Engineer: The target is an M48 family metallopeptidase from uncultured Alistipes sp., possibly a single domain of it: RAALPPQLDPREEREQTEALRRAAQADLPPRIERLARQKGLRYAGLTIRAARTKWGSCSGRNTISLNLYLMTLPEHLRDFVILHELCHTVHHDHSPRFHALLDRLTGGREKELARELKRFAIRG

The starting binder is a nanobody, numbered sequentially along its chain: QVQLQESGGGLVQPGGSLRLSCAASGRTSGTFAWGWFRQAPGKGREFVASITLLIGNTDYTDSVKGRFTISRDNAKNTMYLQMNNLKPEDTATYYCARTKSFSPRISPGDEAHWGQGTQVTVSS

Predicted starting complex, target first:
């Protein structure tokens, strides 16, 4: 479990958060559109929000929510989270079929990437 | 606008330890990650370790994992690199950098503010 960072000066924290939100709004919509197209997947809508416990989610109606803190991840893990949520538009559980799809879409690297992602903390 | 000053380098025997410090002064706005790079004679500058400012996510190059630990003290505006079990191949000039990347996976080509460097020599 990664240690929580010491608090920043309040002005710096607001500046960092605002910059992060703007970056997420610029990066995440075209990123999910590109990944969906490349993998032949579809989704009904996208929201970008801050969340404390999840990098993303997918509703039963295939609306995907992405955490703006994805911008603090290495790009390949940002892509992995997005692919994970896109796979939920096909399989709304974590069945063997879901994992097989995600593993295929990541070139056989699902378990490796999931393990790597656990090393990163979310701060909402 | 930010100024970075490294310290703590020196000559140490194999298996020894050093703690590098990087003190920041001036305005740090527009930078989102803090890291260490190193350059050995005849080689390019390479990534060693990083920490993101808002979230505190860290990354390390493989050859230092388990031996080096990056940390920071926001009250002192200082970042540290604890280097344990040092090896001759760790010999290099170590540079502190503040980068515009939100991600801990940073490279020497990223837009950054650099310190002057501190020499670490590991020799019998």
């Amino acid at each position: 479990r990664a240690a929580l960072p010491p608090q920043l000066d309040p002005r710096e924290e607001r500046e960092q958060t605002e910059a992060l939100r703007r970056a997420a709004q610029a990066d995440l919509p075209p990123r999910i559109e590109r990944l969906a197209r490349q993998k032949g997947l579809r989704y009904a809508g996208l929201t970008i929000r801050a969340a404390r416990t999840k990098w993303g989610s997918c509703s039963g109606r295939n609306t995907i929510s992405l955490n703006l803190y994805l911008m603090t991840l290495p790009e390949h893990l940002r892509d992995f989270v997005i692919l994970h949520e896109l796979c939920h538009t096909v399989h709304h559980d974590h069945s063997p079929r879901f994992h097989a799809l995600l593993d295929r879409l990541t070139g056989g690297r699902e378990k490796e990437l999931a393990r790597e992602l656990k090393r990163f903390a979310i701060r909402g | 606008q930010v100024q970075l000053q490294e310290s703590g380098g020196g000559l140490v025997q194999p298996g020894g330890s050093l703690r590098l410090s990087c003190a920041a002064s001036g305005r740090t706005s527009g930078t989102f990650a803090w890291g260490w790079f190193r350059q050995a004679p005849g080689k390019g500058r390479e990534f060693v370790a990083s920490i993101t400012l808002l979230i505190g996510n860290t990354d390390y190059t493989d050859s230092v994992k388990g031996r080096f630990t990056i940390s920071r003290d926001n009250a002192k505006n200082t970042m540290y690199l604890q280097m344990n079990n040092l090896k001759p191949e760790d010999t290099a000039t170590y540079y502190c950098a503040r980068t515009k990347s939100f991600s801990p996976r940073i490279s020497p080509g990223d837009e950054a503010h650099w310190g002057q460097g501190t020499q670490v020599t590991v020799s019998s």

Where does it sit?

Analyst: The structures and binding changes here all come from prediction, not measurement. The nanobody spans the target's helix around Q16, its Y69 to P74 stretch and its C-terminal tail. Binder F32 in CDR1 and F102 in CDR3 rest on the helix, while L54, I55 and N57 in CDR2 lie against target Y69, T72 and the tail.

Engineer: What does G30N do in the binder's CDR1?

Analyst: Predicted binding is unchanged. Neither glycine nor asparagine makes lasting contact with the target, so the starting design remains the running best.

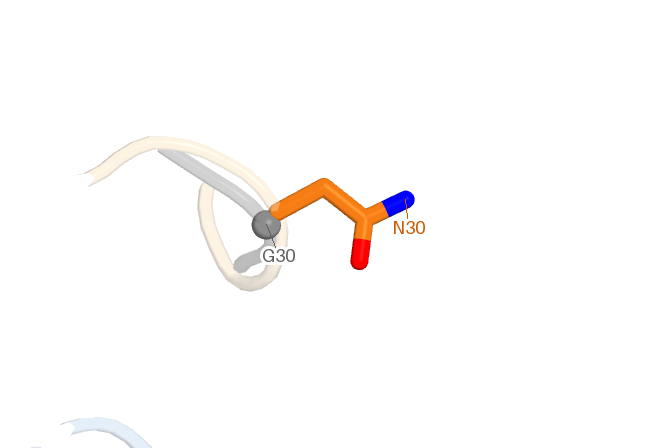
G30N has no target residue near enough to draw; in these close-ups, old side chains are gray, new ones orange and target residues blue. Throughout, dashed lines are the polar contacts of just the one model drawn; only those that persist from model to model count as bonds in the text.

Engineer: What about T52W with N57I in CDR2?

Analyst: The pair is expected to reduce affinity, and is dropped. T52 has no stable contact, while N57 lies against target F120 and hydrogen-bonds to the A121 backbone. The mutant cannot be placed reliably, so neither replacement can be singled out.

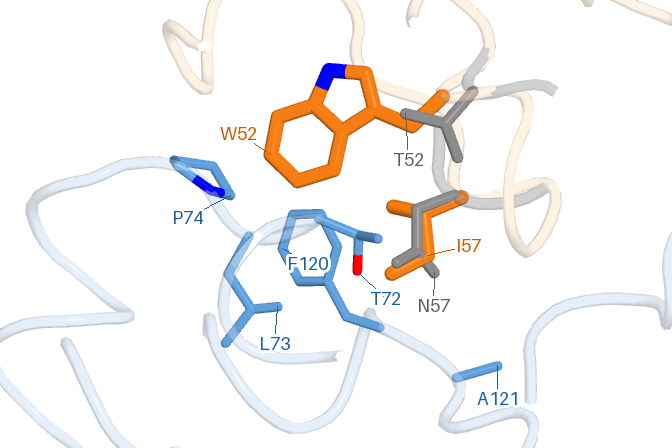
T52W and N57I, overlaid on the earlier pose, with target T72, P74, F120 and A121.

Engineer: And S29R in CDR1 with T52Y?

Analyst: Predicted binding is reduced, and the starting design stays. S29 only grazes target E15, and this mutant's pose is also uncertain. Both mutants with an aromatic at 52 may lack room for it, but each has a second replacement.

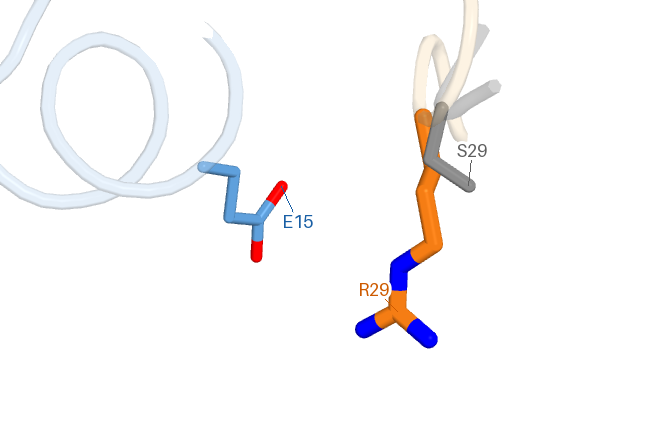
S29R beside target E15.

Engineer: How does I55N in CDR2 fare?

Analyst: Predicted binding is improved, making this the running best. Like isoleucine, asparagine nestles against target Y69, T72 and R123, but it also hydrogen-bonds to T72 and the backbone of A121 and I122. An amide of similar size probably suits this spot because it can satisfy polar groups that a hydrocarbon cannot. Binder framework R72 also gains a hydrogen bond to the target's P6 backbone.

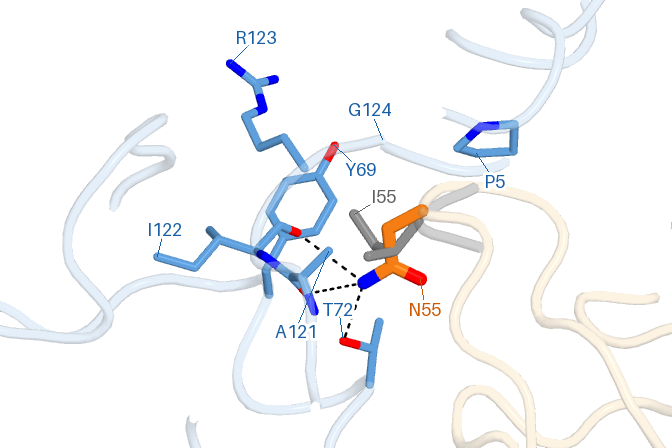
I55N among target Y69, T72, A121, I122 and R123.

Engineer: What happens with N57S plus F102W in CDR3?

Analyst: Expected affinity is greatly reduced, so neither is kept. F102 sits on target A19, L20 and A23, and N57 holds the tail. Tryptophan may be too large and serine too short, but without a reliable pose that is conjecture.

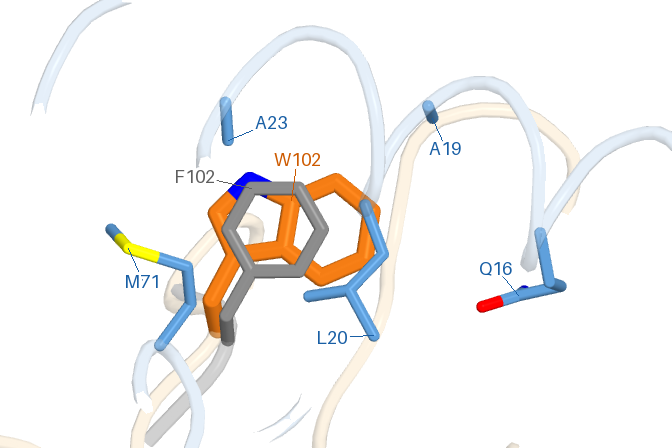
F102W near target A19, L20 and A23.

Engineer: Suppose N55I is combined with N57Y.

Analyst: That reduces predicted binding and is discarded. Y57 still bonds to the target's A121 backbone and lies against T72 and F120. However, I55 loses the asparagine's hydrogen bonds and its R123 contact, and binder L54 leaves target Y69. Undoing I55N could explain the decline, leaving tyrosine's effect unclear.

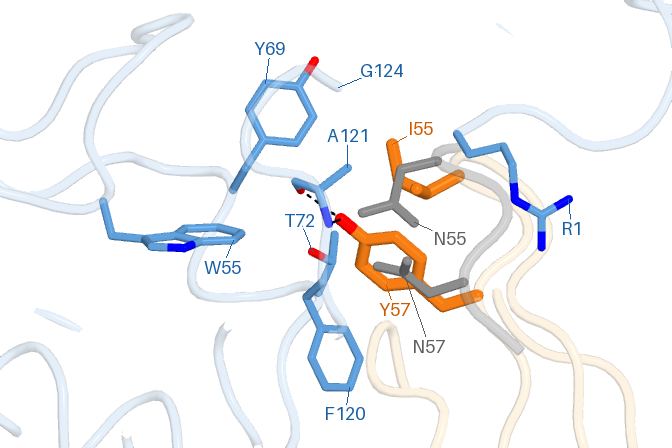
N55I and N57Y with target Y69, T72, F120 and A121.

Engineer: What about F32K with N55F?

Analyst: Predicted binding is sharply reduced, and the running best stands. The mutant has no dependable pose. Lysine removes the ring lying on target Q16 and A19, while phenylalanine cannot make N55's side-chain hydrogen bonds. Either could be costly.

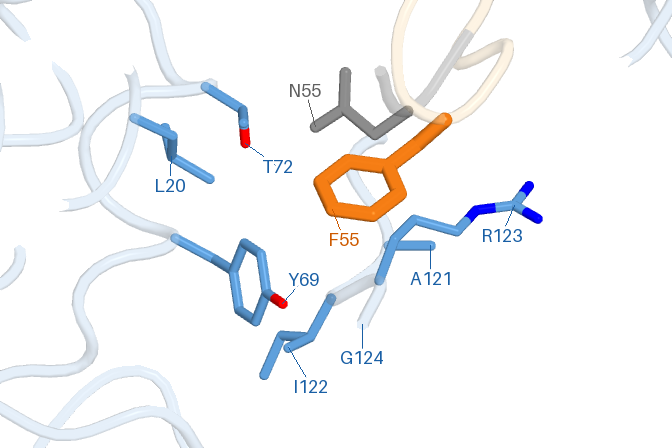
N55F near target Y69, T72, I122 and R123.

Engineer: And F32Y with L53I in CDR2?

Analyst: Together they are expected to enhance affinity, and both join the running best. Y32 still rests on target Q16 and A19, and I53 still meets L8. In the framework, binder N74 gains contact with target L8 but loses P6 and Q7, and binder R72 loses its bond to P6. These exchanges do not clearly explain the gain.

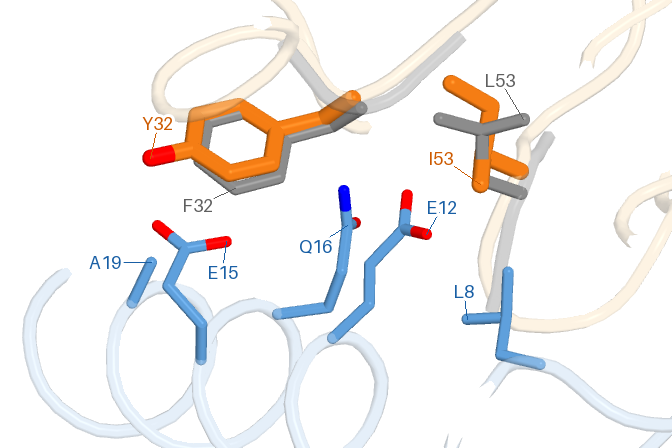
F32Y and L53I with target L8, Q16 and A19.

Engineer: How does N55I do alongside N57A?

Analyst: Predicted binding is heavily reduced, so both asparagines stay. I55 keeps the packing but loses the hydrogen bonds to target T72 and I122. A57 loses the bond to A121 and scarcely reaches F120. Loosening both holds on the tail probably accounts for the large drop.

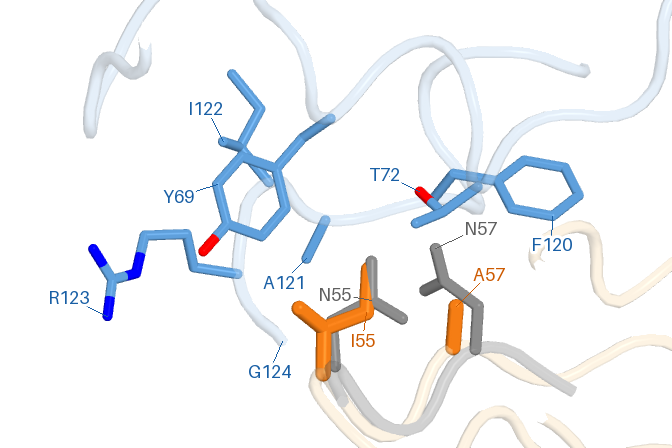
N55I and N57A with target T72, F120, A121 and I122.

Engineer: What comes of N57I with R105Y in CDR3?

Analyst: This mutant is expected to reduce affinity and is set aside. I57 lies against target F120 and A121 without the hydrogen bond. Y105 reaches P74 and F120, where arginine had no stable contact, and binder N74 regains target Q7. The added contacts bring no net benefit, and the responsible replacement is unclear.

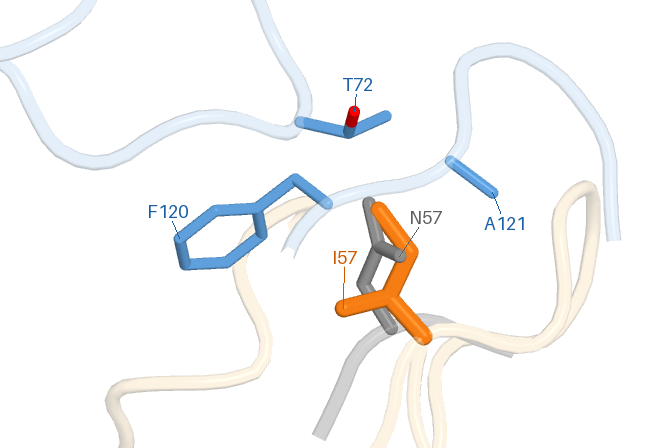
N57I beside target T72, F120 and A121.

Engineer: What about Y32F with N55V?

Analyst: Predicted binding is reduced, and neither carries forward. F32 keeps the same target partners as tyrosine. V55 fits against Y69, T72, A121 and R123 but loses the hydrogen bonds, the likelier cause, although Y32F may contribute.

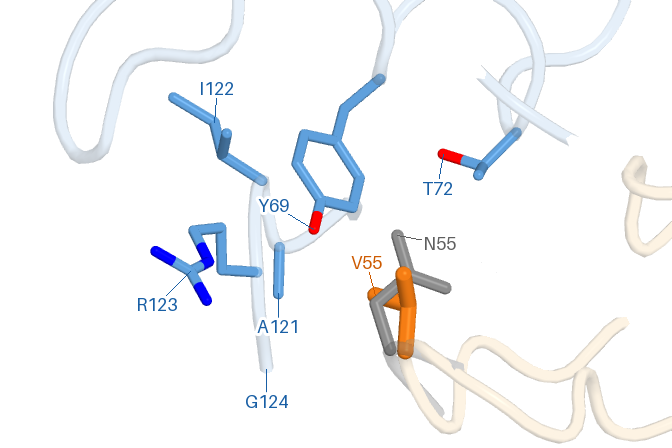
N55V among target Y69, T72, A121 and R123.

Engineer: And N55S alone?

Analyst: Serine is expected to reduce affinity, so N55 stays. It only brushes target Y69, T72 and the tail, losing both close packing and hydrogen bonds. Polarity alone seems insufficient without asparagine's reach.

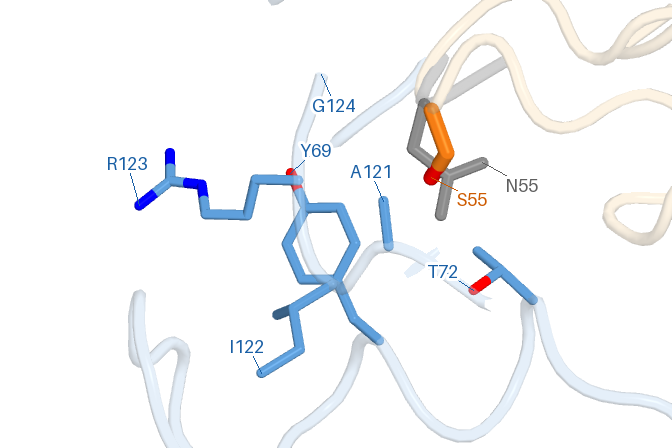
N55S near target Y69, T72, I122 and G124.

Engineer: What does N57R do?

Analyst: It greatly reduces predicted binding and is not kept. Arginine hydrogen-bonds to target T72 and the backbone of T72, A121 and I122, while still meeting F120. But binder N55 loses its contacts with Y69 and T72. The long side chain appears to displace its neighbour, so more bonds at one residue need not mean a better interface.

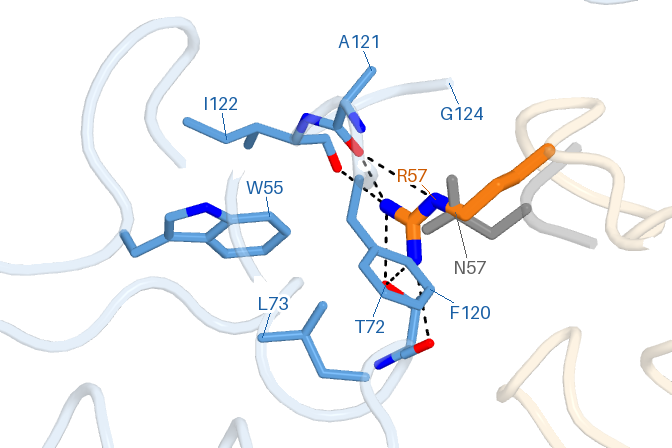
N57R with target T72, F120, A121 and I122.

Engineer: How about S103N with P104V in CDR3?

Analyst: Predicted binding is improved, and this becomes the running best. Previously, S103 only skims target M71 to P74, and P104 rests on P74. Now the backbones of N103 and V104 hydrogen-bond to those of target M71 and T72, respectively. V104 packs against L73, P74 and F120, and binder F102 gains M71. Proline lacks a backbone NH, so replacing it plausibly permits this pairing, though the two replacements are not separated.

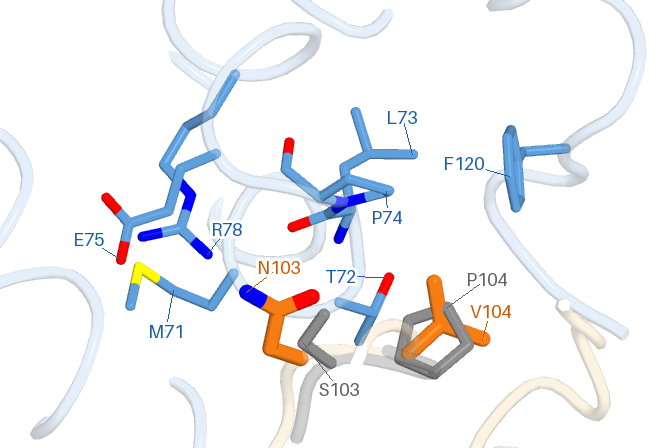
S103N and P104V along target M71, T72, L73, P74 and F120.

Engineer: What happens with Y32L and L54P?

Analyst: Expected affinity is much reduced, leaving the running best in place. L32 trades target Q16 for L20, and P54 gives up leucine's close fit against Q16, L20 and Y69. The nanobody shifts: I53 leaves target L8, and F102 leaves A19 and A23. New contacts at target T72 and P74 apparently cannot make up for that.

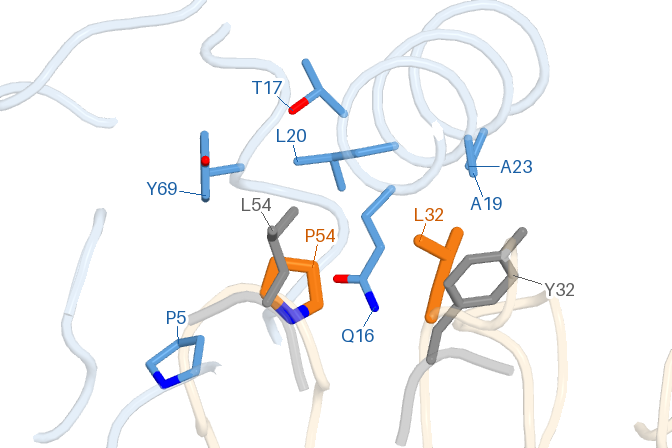
Y32L and L54P with target Q16, A19, L20 and Y69.

Engineer: And N57I with N103G?

Analyst: Predicted binding is essentially unchanged, so the running best is retained. I57 loses the bond to target A121 but packs against T72, F120 and A121, while G103 loses the backbone bond to M71. Elsewhere, binder L54 meets target E13, N55 bonds to G124 and R98 forms a salt bridge with E12. These gains may compensate, so neither asparagine looks indispensable here.

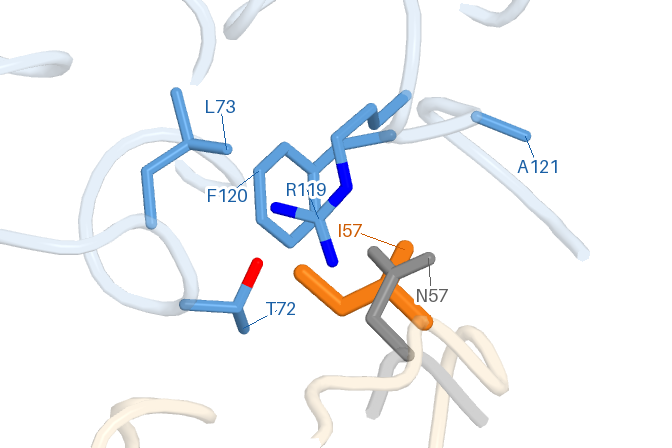
N57I beside target T72, F120 and A121.

Engineer: What about L54N?

Analyst: Predicted binding is severely reduced, and leucine stays. L54 fills the space between target Q16, L20 and Y69, which asparagine only skims. This spot seems to need hydrophobic bulk, unlike neighbouring position 55.

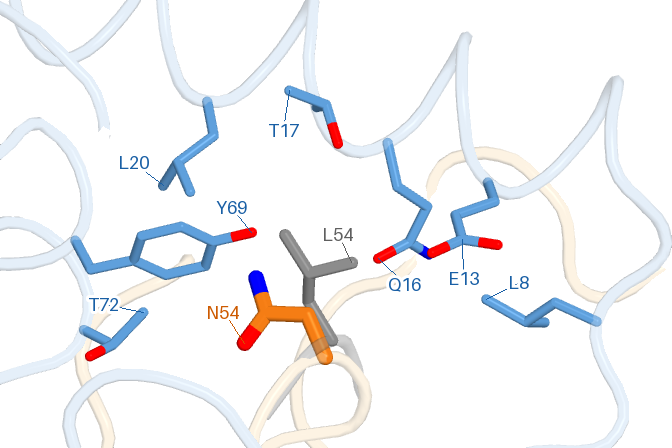
L54N among target Q16, L20 and Y69.

Engineer: Which design is best overall?

Analyst: The one carrying F32Y, L53I, I55N, S103N and P104V, with a confidently modelled interface and greatly improved predicted binding over the start: QVQLQESGGGLVQPGGSLRLSCAASGRTSGTYAWGWFRQAPGKGREFVASITILNGNTDYTDSVKGRFTISRDNAKNTMYLQMNNLKPEDTATYYCARTKSFNVRISPGDEAHWGQGTQVTVSS

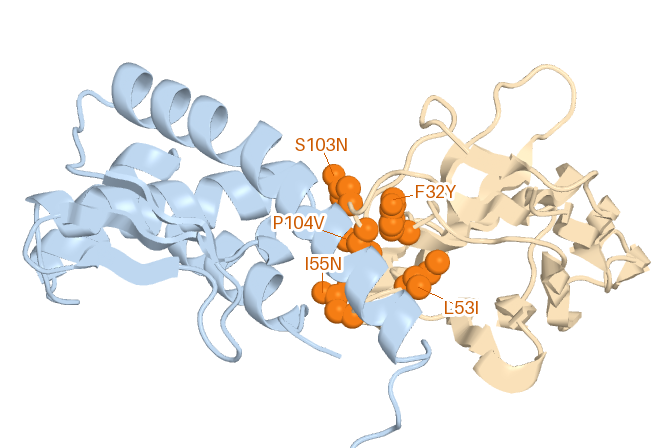
The final complex, with the target pale blue, the binder pale orange and the side chains that differ from the start as orange spheres.

Engineer: So what does this target want from a binder?

Analyst: The predictions favor hydrophobic leucine at binder 54 against target Q16, L20 and Y69, next to asparagine at 55, which combines packing with hydrogen bonds to T72 and the tail. They also favor a CDR3 that pairs its backbone with target M71 and T72 and sets valine 104 against L73, P74 and F120. Aromatic Y32 and F102 cover the helix around A19, and I53 meets L8, though their individual contributions are unresolved. Position 57 suits asparagine against F120 and A121, with isoleucine tolerated alongside N103G.

The predictions argue against asparagine or proline at 54, hydrophobic or shorter side chains at 55, and arginine at 57. Aromatics at 52, non-aromatics at 32 and tryptophan at 102 also warrant caution, though each appears only in paired replacements.